# Antibody Fv variants against the BAH domain of ASI1-immunoprecipitated protein 3

The target is the BAH domain of ASI1-immunoprecipitated protein 3 from Arabidopsis thaliana.

Target sequence: NTYDLEVPVLLVPEDKSQKPYVAIIKDITQTKDGSMMILGQWFYRPEEAEKRGGGNWQSSDTRELFYSFHRDEVPAESVMHRCVVYFVPAHKQLPKRKNNPGFIVRKVYDTVEKKLWKLT

Starting Fv, numbered sequentially along each chain: VH: QVQLVQSGAEVKKPGSSVKVSCKASGYDFTRSAMSWVRQAPGQGLEWIGGIKPFNGKTNYNAKFQGRVTITVDKSTTTAYMELSSLRSEDTAVYFCARAIRLAHRYSFGVWGQGTTVTVSS VL: DIQMTQSPSSLSASVGDRVTITCKASQSIDMYLAWYQQKPGKAPKFLIYAASNLRSGVPDRFSGSGSGTDFTLTISSLQPEDFATYFCQQTLDYRYTFGQGTKLEIK

Modelled complex:
């Protein structure tokens, strides 16, 4: 199977009670035994992102994801399908749900400093 | 239903090796890392190491580096942990555990029943 | 390595009591803490991830809280099946470390 680079995808969660993970495919490699691997760059759901001082971020829009620089390898079989992610800088209006089904990203989550930064 | 079924108890002499097996069922074996954790009598839990079956990559606790080898057989969905140069302080119950990703970190979701390894002269 | 220290090491309580077990990390682990229950002769059972998130099938009398270095597990109304040893685990770093355990005994 072949996957396009820089494409956002849904990933099968290891535990069925979890929502699918969302990641950008950054690289595709093959193991010595021929198995395919994906280097994924994770989007964080607000409930997955810890605030400095404890607790999780809240979101006013159920479509919202945070961009992050967190990368990890996963087996290619974890990829469900491509998804749509709209990057909506702070100065632009959010797209209407009806006309633009997909995730929205307006912020970058710093996994080390526990800070959110607005896209500009 | 996720299950991890381990091999039976072992009695070993110092200086020998032991290889414990862990047969997994009920999930896609290649998608989750498998870890090994031990519990000495009257003591807490100690992580030994783990392996990602999809690429065979291992990580070991530095304490065991050089005497532990963790492997998998994808065709039988079985993980193995071999500990060499056994000493009496290696007497413990050895558990395998499936590491699952939750909130972008790994926790041990399902554990095997444990394998008692006794090292005595 | 990140050291995890539990208190108390043992605790006696009666059915119906509210009990609290604490776990302290030697450095900040953010919210990345798991709790496990282990009955004698059995493997640990996974209860809580990310400090406060209950696993499916775990009774709602169990709750967890904390972030940084100080964490608690609370059982709001102790049941006979809750007498066990409880372990915390940091999940921030792949070099996983566990607390030494808290044994909860019937009074």
């Amino acid at each position: 199977n072949t996957y396009d680079l820089e494409v956002p995808v849904l990933l099968v969660p290891e535990d069925k009670s979890q929502k699918p993970y969302v990641a950008i495919i950054k690289d595709i490699t093959q193991t010595k035994d021929g198995s395919m691997m994906i280097l994924g760059q994770w989007f964080y759901r607000p409930e997955e992102a810890e605030k400095r001082g404890g607790g999780n971020w809240q979101s006013s829009d159920t479509r919202e994801l945070f961009y992050s620089f967190h990368r990890d390898e996963v087996p290619a079989e974890s990829v469900m399908h491509r998804c749509v992610v709209y990057f909506v800088p702070a100065h632009k209006q959010l797209p209407k749900r009806k006309n633009n089904p997909g995730f929205i990203v307006r912020k970058v989550y710093d996994t080390v400093e526990k800070k959110l930064w607005k896209l500009t | 239903q996720v299950q991890l079924v381990q091999s039976g108890a072992e009695v070993k002499k110092p200086g020998s090796s032991v290889k414990v097996s862990c047969k997994a069922s009920g999930y896609d074996f290649t998608r989750s890392a498998m870890s090994w954790v031990r519990q000495a009598p009257g003591q807490g839990l100690e992580w030994i190491g783990g392996i990602k079956p999809f690429n065979g990559k291992t990580n070991y606790n530095a304490k065991f580096q050089g005497r532990v080898t963790i492997t998998v057989d994808k065709s039988t969905t079985t993980a193995y942990m071999e500990l060499s140069s056994l000493r009496s302080e290696d007497t413990a119950v050895y558990f395998c555990a499936r590491a699952i990703r939750l909130a972008h970190r790994y926790s041990f979701g399902v554990w095997g029943q444990g394998t008692t390894v006794t090292v005595s002269s | 390595d990140i050291q995890m220290t539990q208190s108390p090491s043992s605790l006696s309580a009666s059915v119906g009591d509210r009990v609290t077990i604490t776990c302290k990390a030697s450095q900040s682990i953010d919210m990345y803490l798991a709790w496990y229950q282990q009955k004698p002769g059995k493997a640990p059972k996974f209860l809580i991830y990310a400090a406060s998130n209950l696993r499916s099938g775990v009774p709602d009398r169990f709750s967890g809280s904390g972030s940084g270095t100080d964490f608690t597990l609370t059982i709001s109304s102790l049941q006979p099946e809750d007498f066990a040893t409880y372990f915390c685990q940091q999940t921030l770093d792949y070099r996983y470390t566990f607390g030494q355990g808290t044994k909860l005994e019937i009074k």

All structures and changes in binding are computed predictions, unconfirmed by measurement.

## The heavy-chain loops

Heavy-chain S32I+R101Y makes predicted binding far weaker than that of the starting design. Originally, S32 in CDR-H1 hydrogen-bonds to target E14, while R101 in CDR-H3 lies against target Y21 and W42 and forms a salt bridge with D72. The variant cannot be placed reliably, so loss of these polar partners is only a plausible cause.

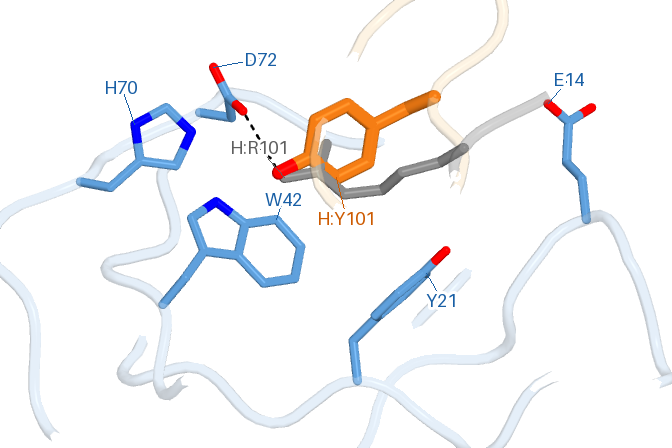
Heavy-chain R101Y, with the old side chain gray, the new one orange, and target E14, Y21, W42, H70 and D72 blue. Only one of the repeated predictions is pictured each time, with dashes for its possible hydrogen bonds; some don't hold up in repeat predictions, and the text doesn't count them.

Heavy-chain F54V, in CDR-H2, leaves predicted binding about the same, and the starting design is kept. Valine still touches target M37 and P75 but no longer reaches V74, suggesting that a smaller hydrophobic group suffices on this patch.

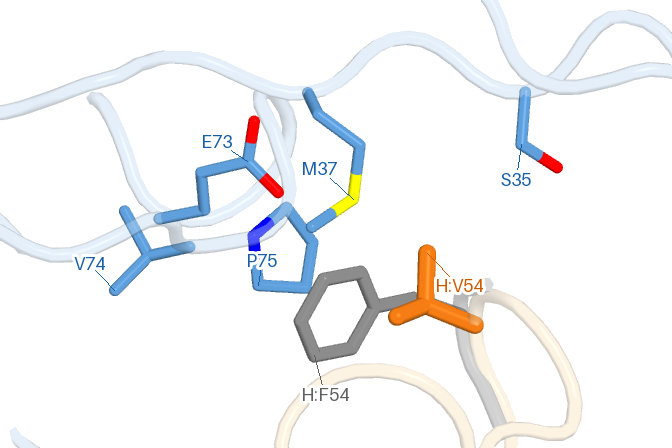
Heavy-chain F54V beside target M37, V74 and P75.

The calculation strongly disfavors heavy-chain N55Q+R101I. N55 in CDR-H2 originally touches target M37, and the new contacts are uncertain. Like tyrosine, isoleucine at 101 cannot form a salt bridge with target D72, although neither design isolates that position.

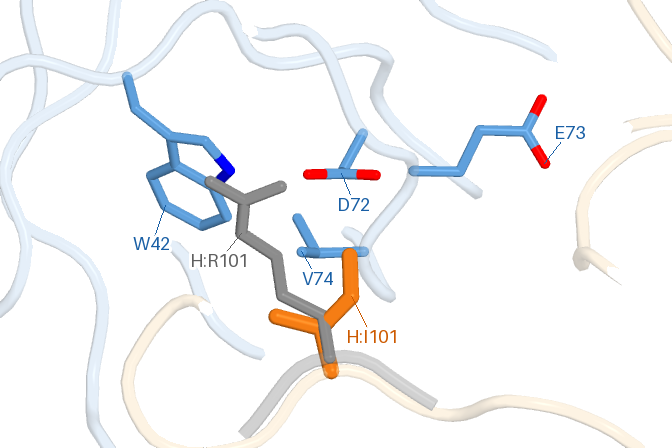
Heavy-chain R101I with target W42, D72, E73 and V74, the old binder overlaid on the new pose.

Heavy-chain N55L+R98H has a large negative predicted effect. It replaces the asparagine beside target M37 and the CDR-H3 arginine that hydrogen-bonds to the backbone of target E14. Histidine may be too short for that bond, but there is no dependable model of the complex to show it.

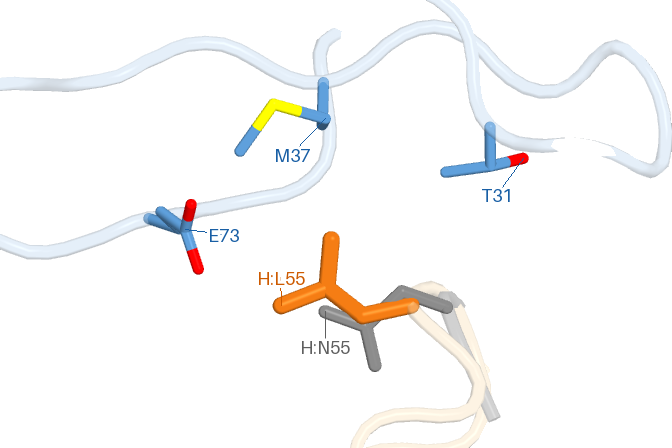
Heavy-chain N55L near target T31, M37 and E73.

## CDR-H3 and the light-chain loops

With heavy-chain A103F + light-chain R55Y, predicted binding is stronger, and both substitutions are carried forward. Alanine in CDR-H3 only grazes target Y21, whereas phenylalanine rests against target E47 and E48. In CDR-L2, tyrosine replaces a salt bridge to target D15 with a hydrogen bond and close packing. Both rings probably bury more surface, but their contributions cannot be separated.

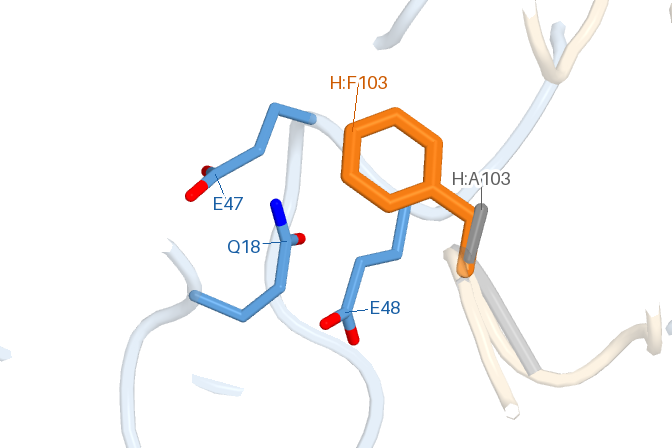
Heavy-chain A103F with target Q18, E47 and E48.

Heavy-chain F103Q + light-chain M31R is inferior by the score to the best design so far. Glutamine gives up the ring's contacts with target E47 and E48, while its backbone bonds to target Y21. In CDR-L1, arginine trades methionine's backbone hydrogen bond to target E50 for a salt bridge and also bonds to the backbone of target E48. The new polar contacts apparently fail to repay what is lost.

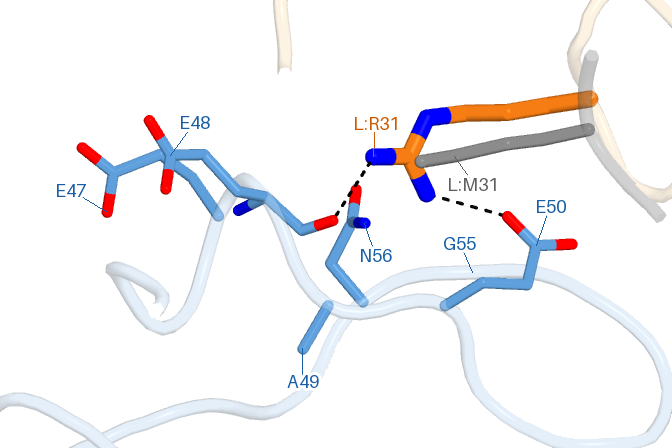
Light-chain M31R near target E47, E48, E50 and N56.

Heavy-chain H104Y + light-chain M31K is slightly disfavored. Tyrosine stays in histidine's site among target Y21, W42, Y44 and E48, losing contact with H70 but adding hydrogen bonds to the backbone of F43 and R45. Lysine keeps the contacts with target E50 and bonds to the E48 backbone. Elsewhere, heavy-chain R98 loses its bond to target E14; the local gains alone do not explain the result.

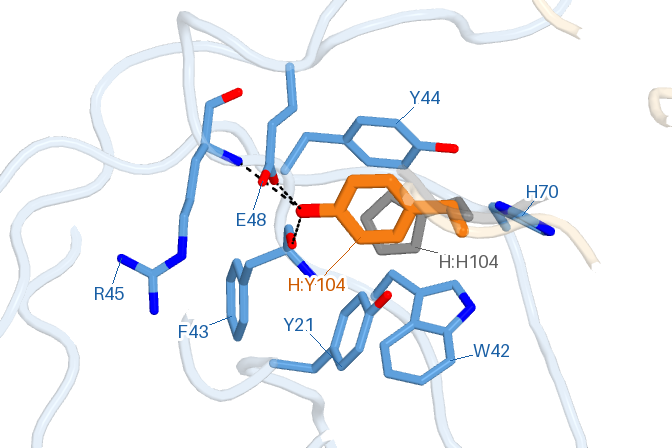
Heavy-chain H104Y among target Y21, W42, F43, Y44, R45 and E48.

Predicted binding is far weaker with heavy-chain I100A. The CDR-H3 isoleucine sits against target E14 and D15, and the alanine variant has no well-defined binding mode. Side-chain bulk here seems necessary, perhaps to cover the target surface or to brace the loop.

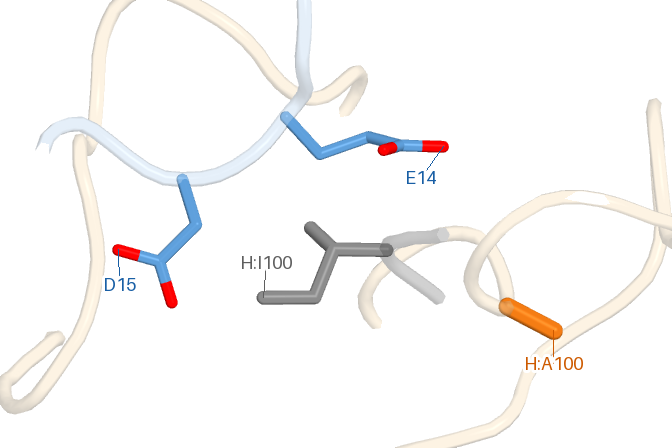
Heavy-chain I100A beside target E14 and D15.

Heavy-chain S32K+F103K is far inferior by the score. It replaces the serine bonded to target E14 and the ring lying on target E47 and E48, and the resulting geometry is uncertain. Lysines might seem suited to these acidic neighbors, but size and shape may matter more than charge at one or both positions.

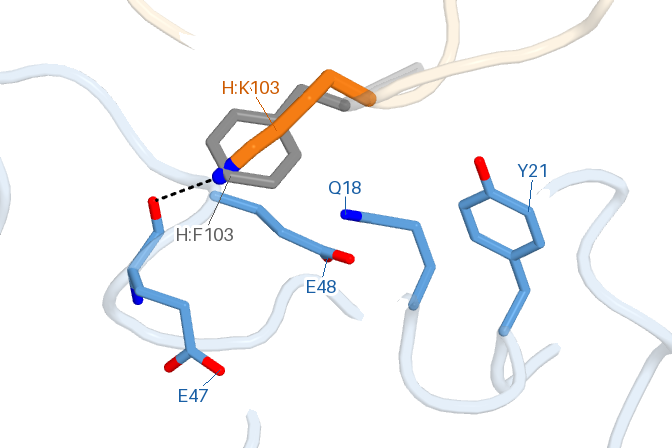
Heavy-chain F103K with target Q18, Y21, E47 and E48.

Heavy-chain H104Y alone has a positive predicted effect and joins the best design so far. Tyrosine again keeps histidine's aromatic neighbors Y21, W42 and Y44 on the target and its hydrogen bond to E48, while reaching the backbone of F43 and R45. Its greater length and hydroxyl probably suit an aromatic pocket with free backbone groups. Nearby, heavy-chain R101 gains a salt bridge to target E14. This result implicates light-chain M31K in the earlier pair's slight decline.

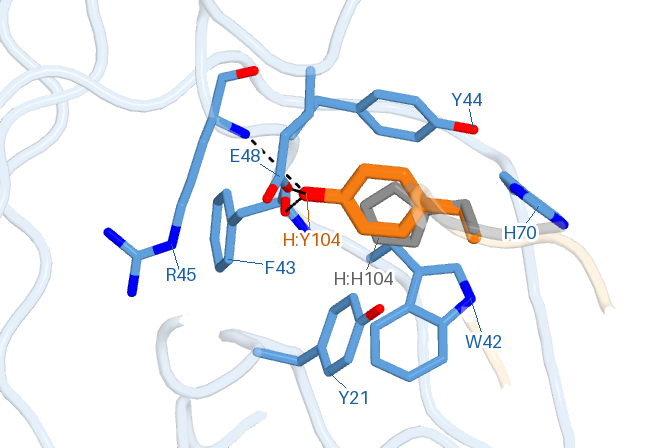
Heavy-chain H104Y with target Y21, W42, F43, Y44, R45, E48 and H70.

The calculation disfavors heavy-chain F103Y+Y104H. Tyrosine at 103 keeps contact with target E48 and adds E47, but loses the backbone bond that F103 now makes to target Y21. Histidine at 104 regains target H70 and forfeits the bonds to F43 and R45. Because it undoes the preceding gain, this reversion is the likelier cause.

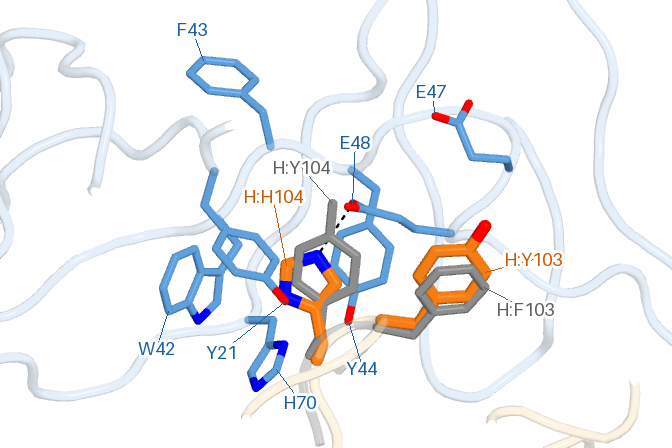
Heavy-chain F103Y+Y104H among target Y21, W42, F43, Y44, E47 and E48.

## The surface around target E48 and E50

Light-chain M31R alone makes predicted binding far weaker. Arginine retains methionine's contacts with target E50, adds a salt bridge to it, and hydrogen-bonds to target N56 and the E48 backbone. Meanwhile, heavy-chain I100 loses contact with target E14, and light-chain Y49 loses its bond to target Q18. The local gains may come at the expense of the wider fit, though the size of the drop is unexplained.

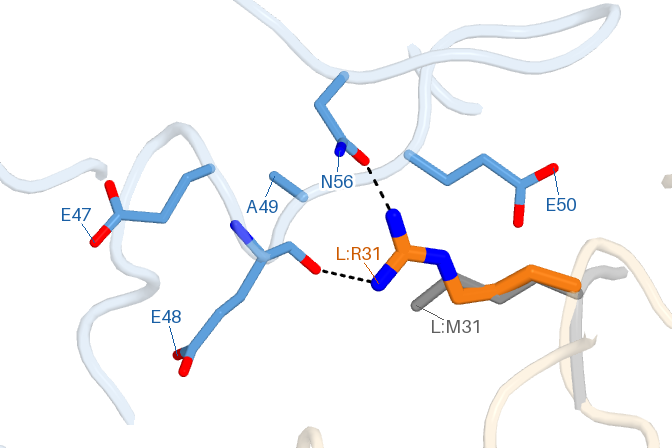
Light-chain M31R beside target E48, A49, E50 and N56.

For heavy-chain R105N + light-chain M31H, the predicted effect is negative. R105 in CDR-H3 hydrogen-bonds to target H70, whereas the shorter asparagine finds no consistent partner. Histidine preserves methionine's contacts with target E50. The lost bond is a reasonable suspect, but neither substitution is tested alone.

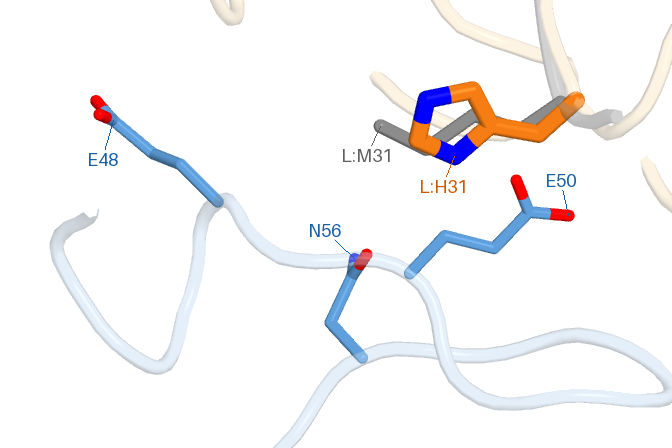
Light-chain M31H near target E48, E50 and N56.

Heavy-chain F103Q on its own is inferior by the score. Glutamine keeps the contact with target E48 and the backbone bond to target Y21, and its backbone also bonds to target Q18. These contacts do not account for the decline; a flat, rigid ring may simply fit better than a flexible polar chain.

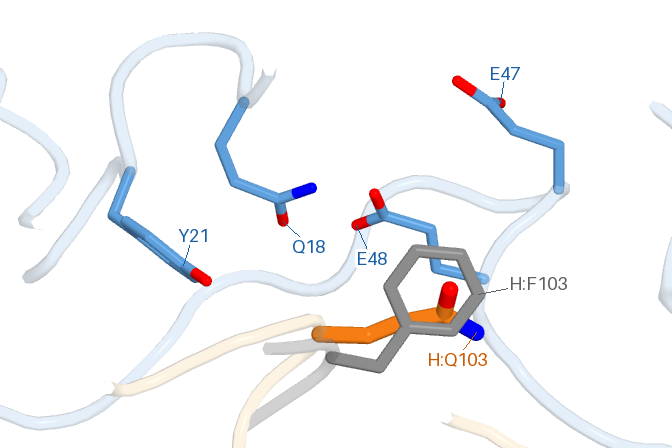
Heavy-chain F103Q with target Q18, Y21, E47 and E48.

## CDR-H1, CDR-H3 and CDR-L1

Heavy-chain R31I+F103Y is slightly favored and becomes the best design so far. In CDR-H1, arginine only brushes target V12, E14, P75, E77 and S78, whereas isoleucine settles against E14. Tyrosine at 103 reproduces phenylalanine's contacts with target Y21 and E48. Heavy-chain I100 and R101 also gain packing with target D15 and E14, respectively. A closer fit there may explain the small gain, which cannot be assigned to either substitution.

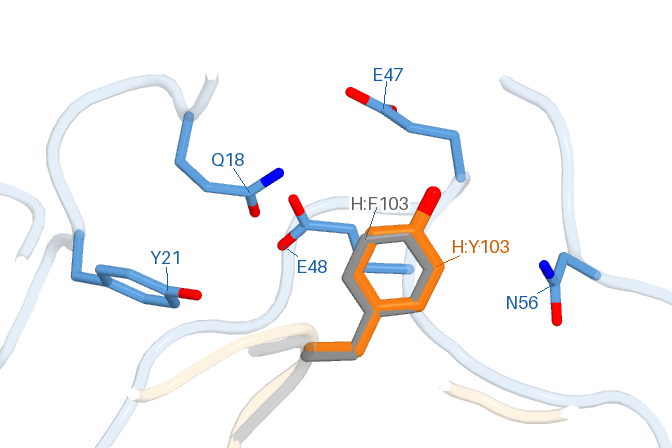
Heavy-chain F103Y near target Q18, Y21, E47, E48 and N56.

Heavy-chain S32T+I100N has a strongly negative predicted effect. S32 hydrogen-bonds to target E14 and I100 covers E14 and D15, but their replacements cannot be located with confidence. Threonine adds a branch that may crowd the site, and asparagine removes hydrophobic bulk, as I100A does.

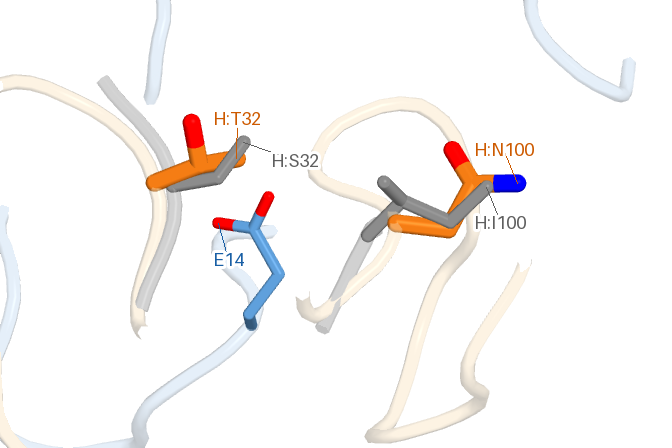
Heavy-chain S32T+I100N with target E14, the old binder overlaid on the new pose.

Light-chain M31K alone is strongly disfavored. Methionine lies against target E50 and bonds to it through the backbone, while lysine here only skims target E47, E48, E50 and N56. Heavy-chain R98 again loses its bond to target E14. Together with M31R, this suggests that a positive side chain at this position unsettles the wider interface despite its acidic surroundings.

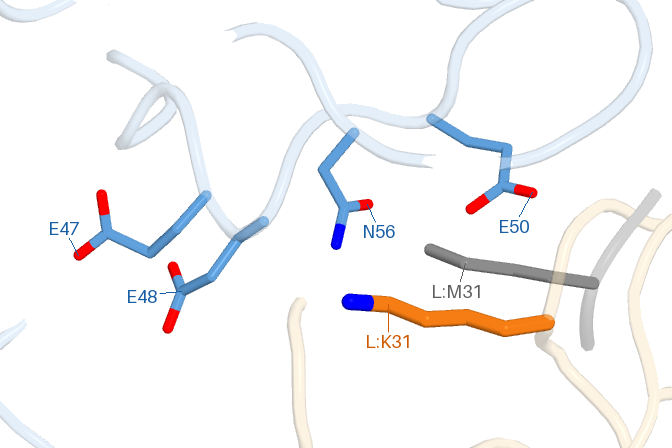
Light-chain M31K beside target E47, E48, E50 and N56.

## The whole interface

The best design overall carries heavy-chain R31I+A103Y+H104Y and light-chain R55Y. Its predicted binding is far stronger than that of the starting design, and its interface is modelled with confidence.

Final Fv: VH: QVQLVQSGAEVKKPGSSVKVSCKASGYDFTISAMSWVRQAPGQGLEWIGGIKPFNGKTNYNAKFQGRVTITVDKSTTTAYMELSSLRSEDTAVYFCARAIRLYYRYSFGVWGQGTTVTVSS VL: DIQMTQSPSSLSASVGDRVTITCKASQSIDMYLAWYQQKPGKAPKFLIYAASNLYSGVPDRFSGSGSGTDFTLTISSLQPEDFATYFCQQTLDYRYTFGQGTKLEIK

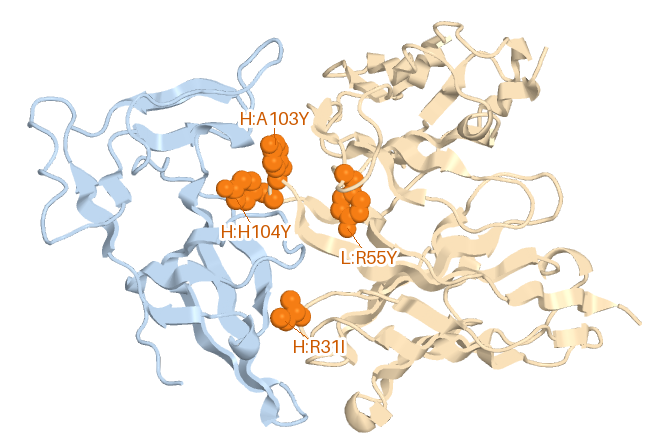
The final complex, with the target pale blue, the binder pale orange, and side chains that differ from the start as orange spheres.

The predictions favor an interface centered on CDR-H3. On the heavy chain, the clearest preferences are isoleucine's bulk at 100 against target E14 and D15, an aromatic ring at 103 against target E48, and tyrosine at 104, which reaches the target backbone from among Y21, W42 and Y44. Paired substitutions give less direct support for keeping the small S32 and the arginines at 98, 101 and 105, whose target partners include E14, D72 and H70. Support for heavy-chain I31 and light-chain Y55 is similarly indirect, while heavy-chain position 54 accepts either phenylalanine or valine.

The calculations disfavor shrinking heavy-chain I100, placing a flexible polar side chain at heavy-chain 103, and replacing light-chain M31 with lysine or arginine. Although this target surface is rich in acidic residues, the predictions favor close-fitting hydrophobic and aromatic side chains, alongside the existing CDR-H3 arginines, over added positive charge.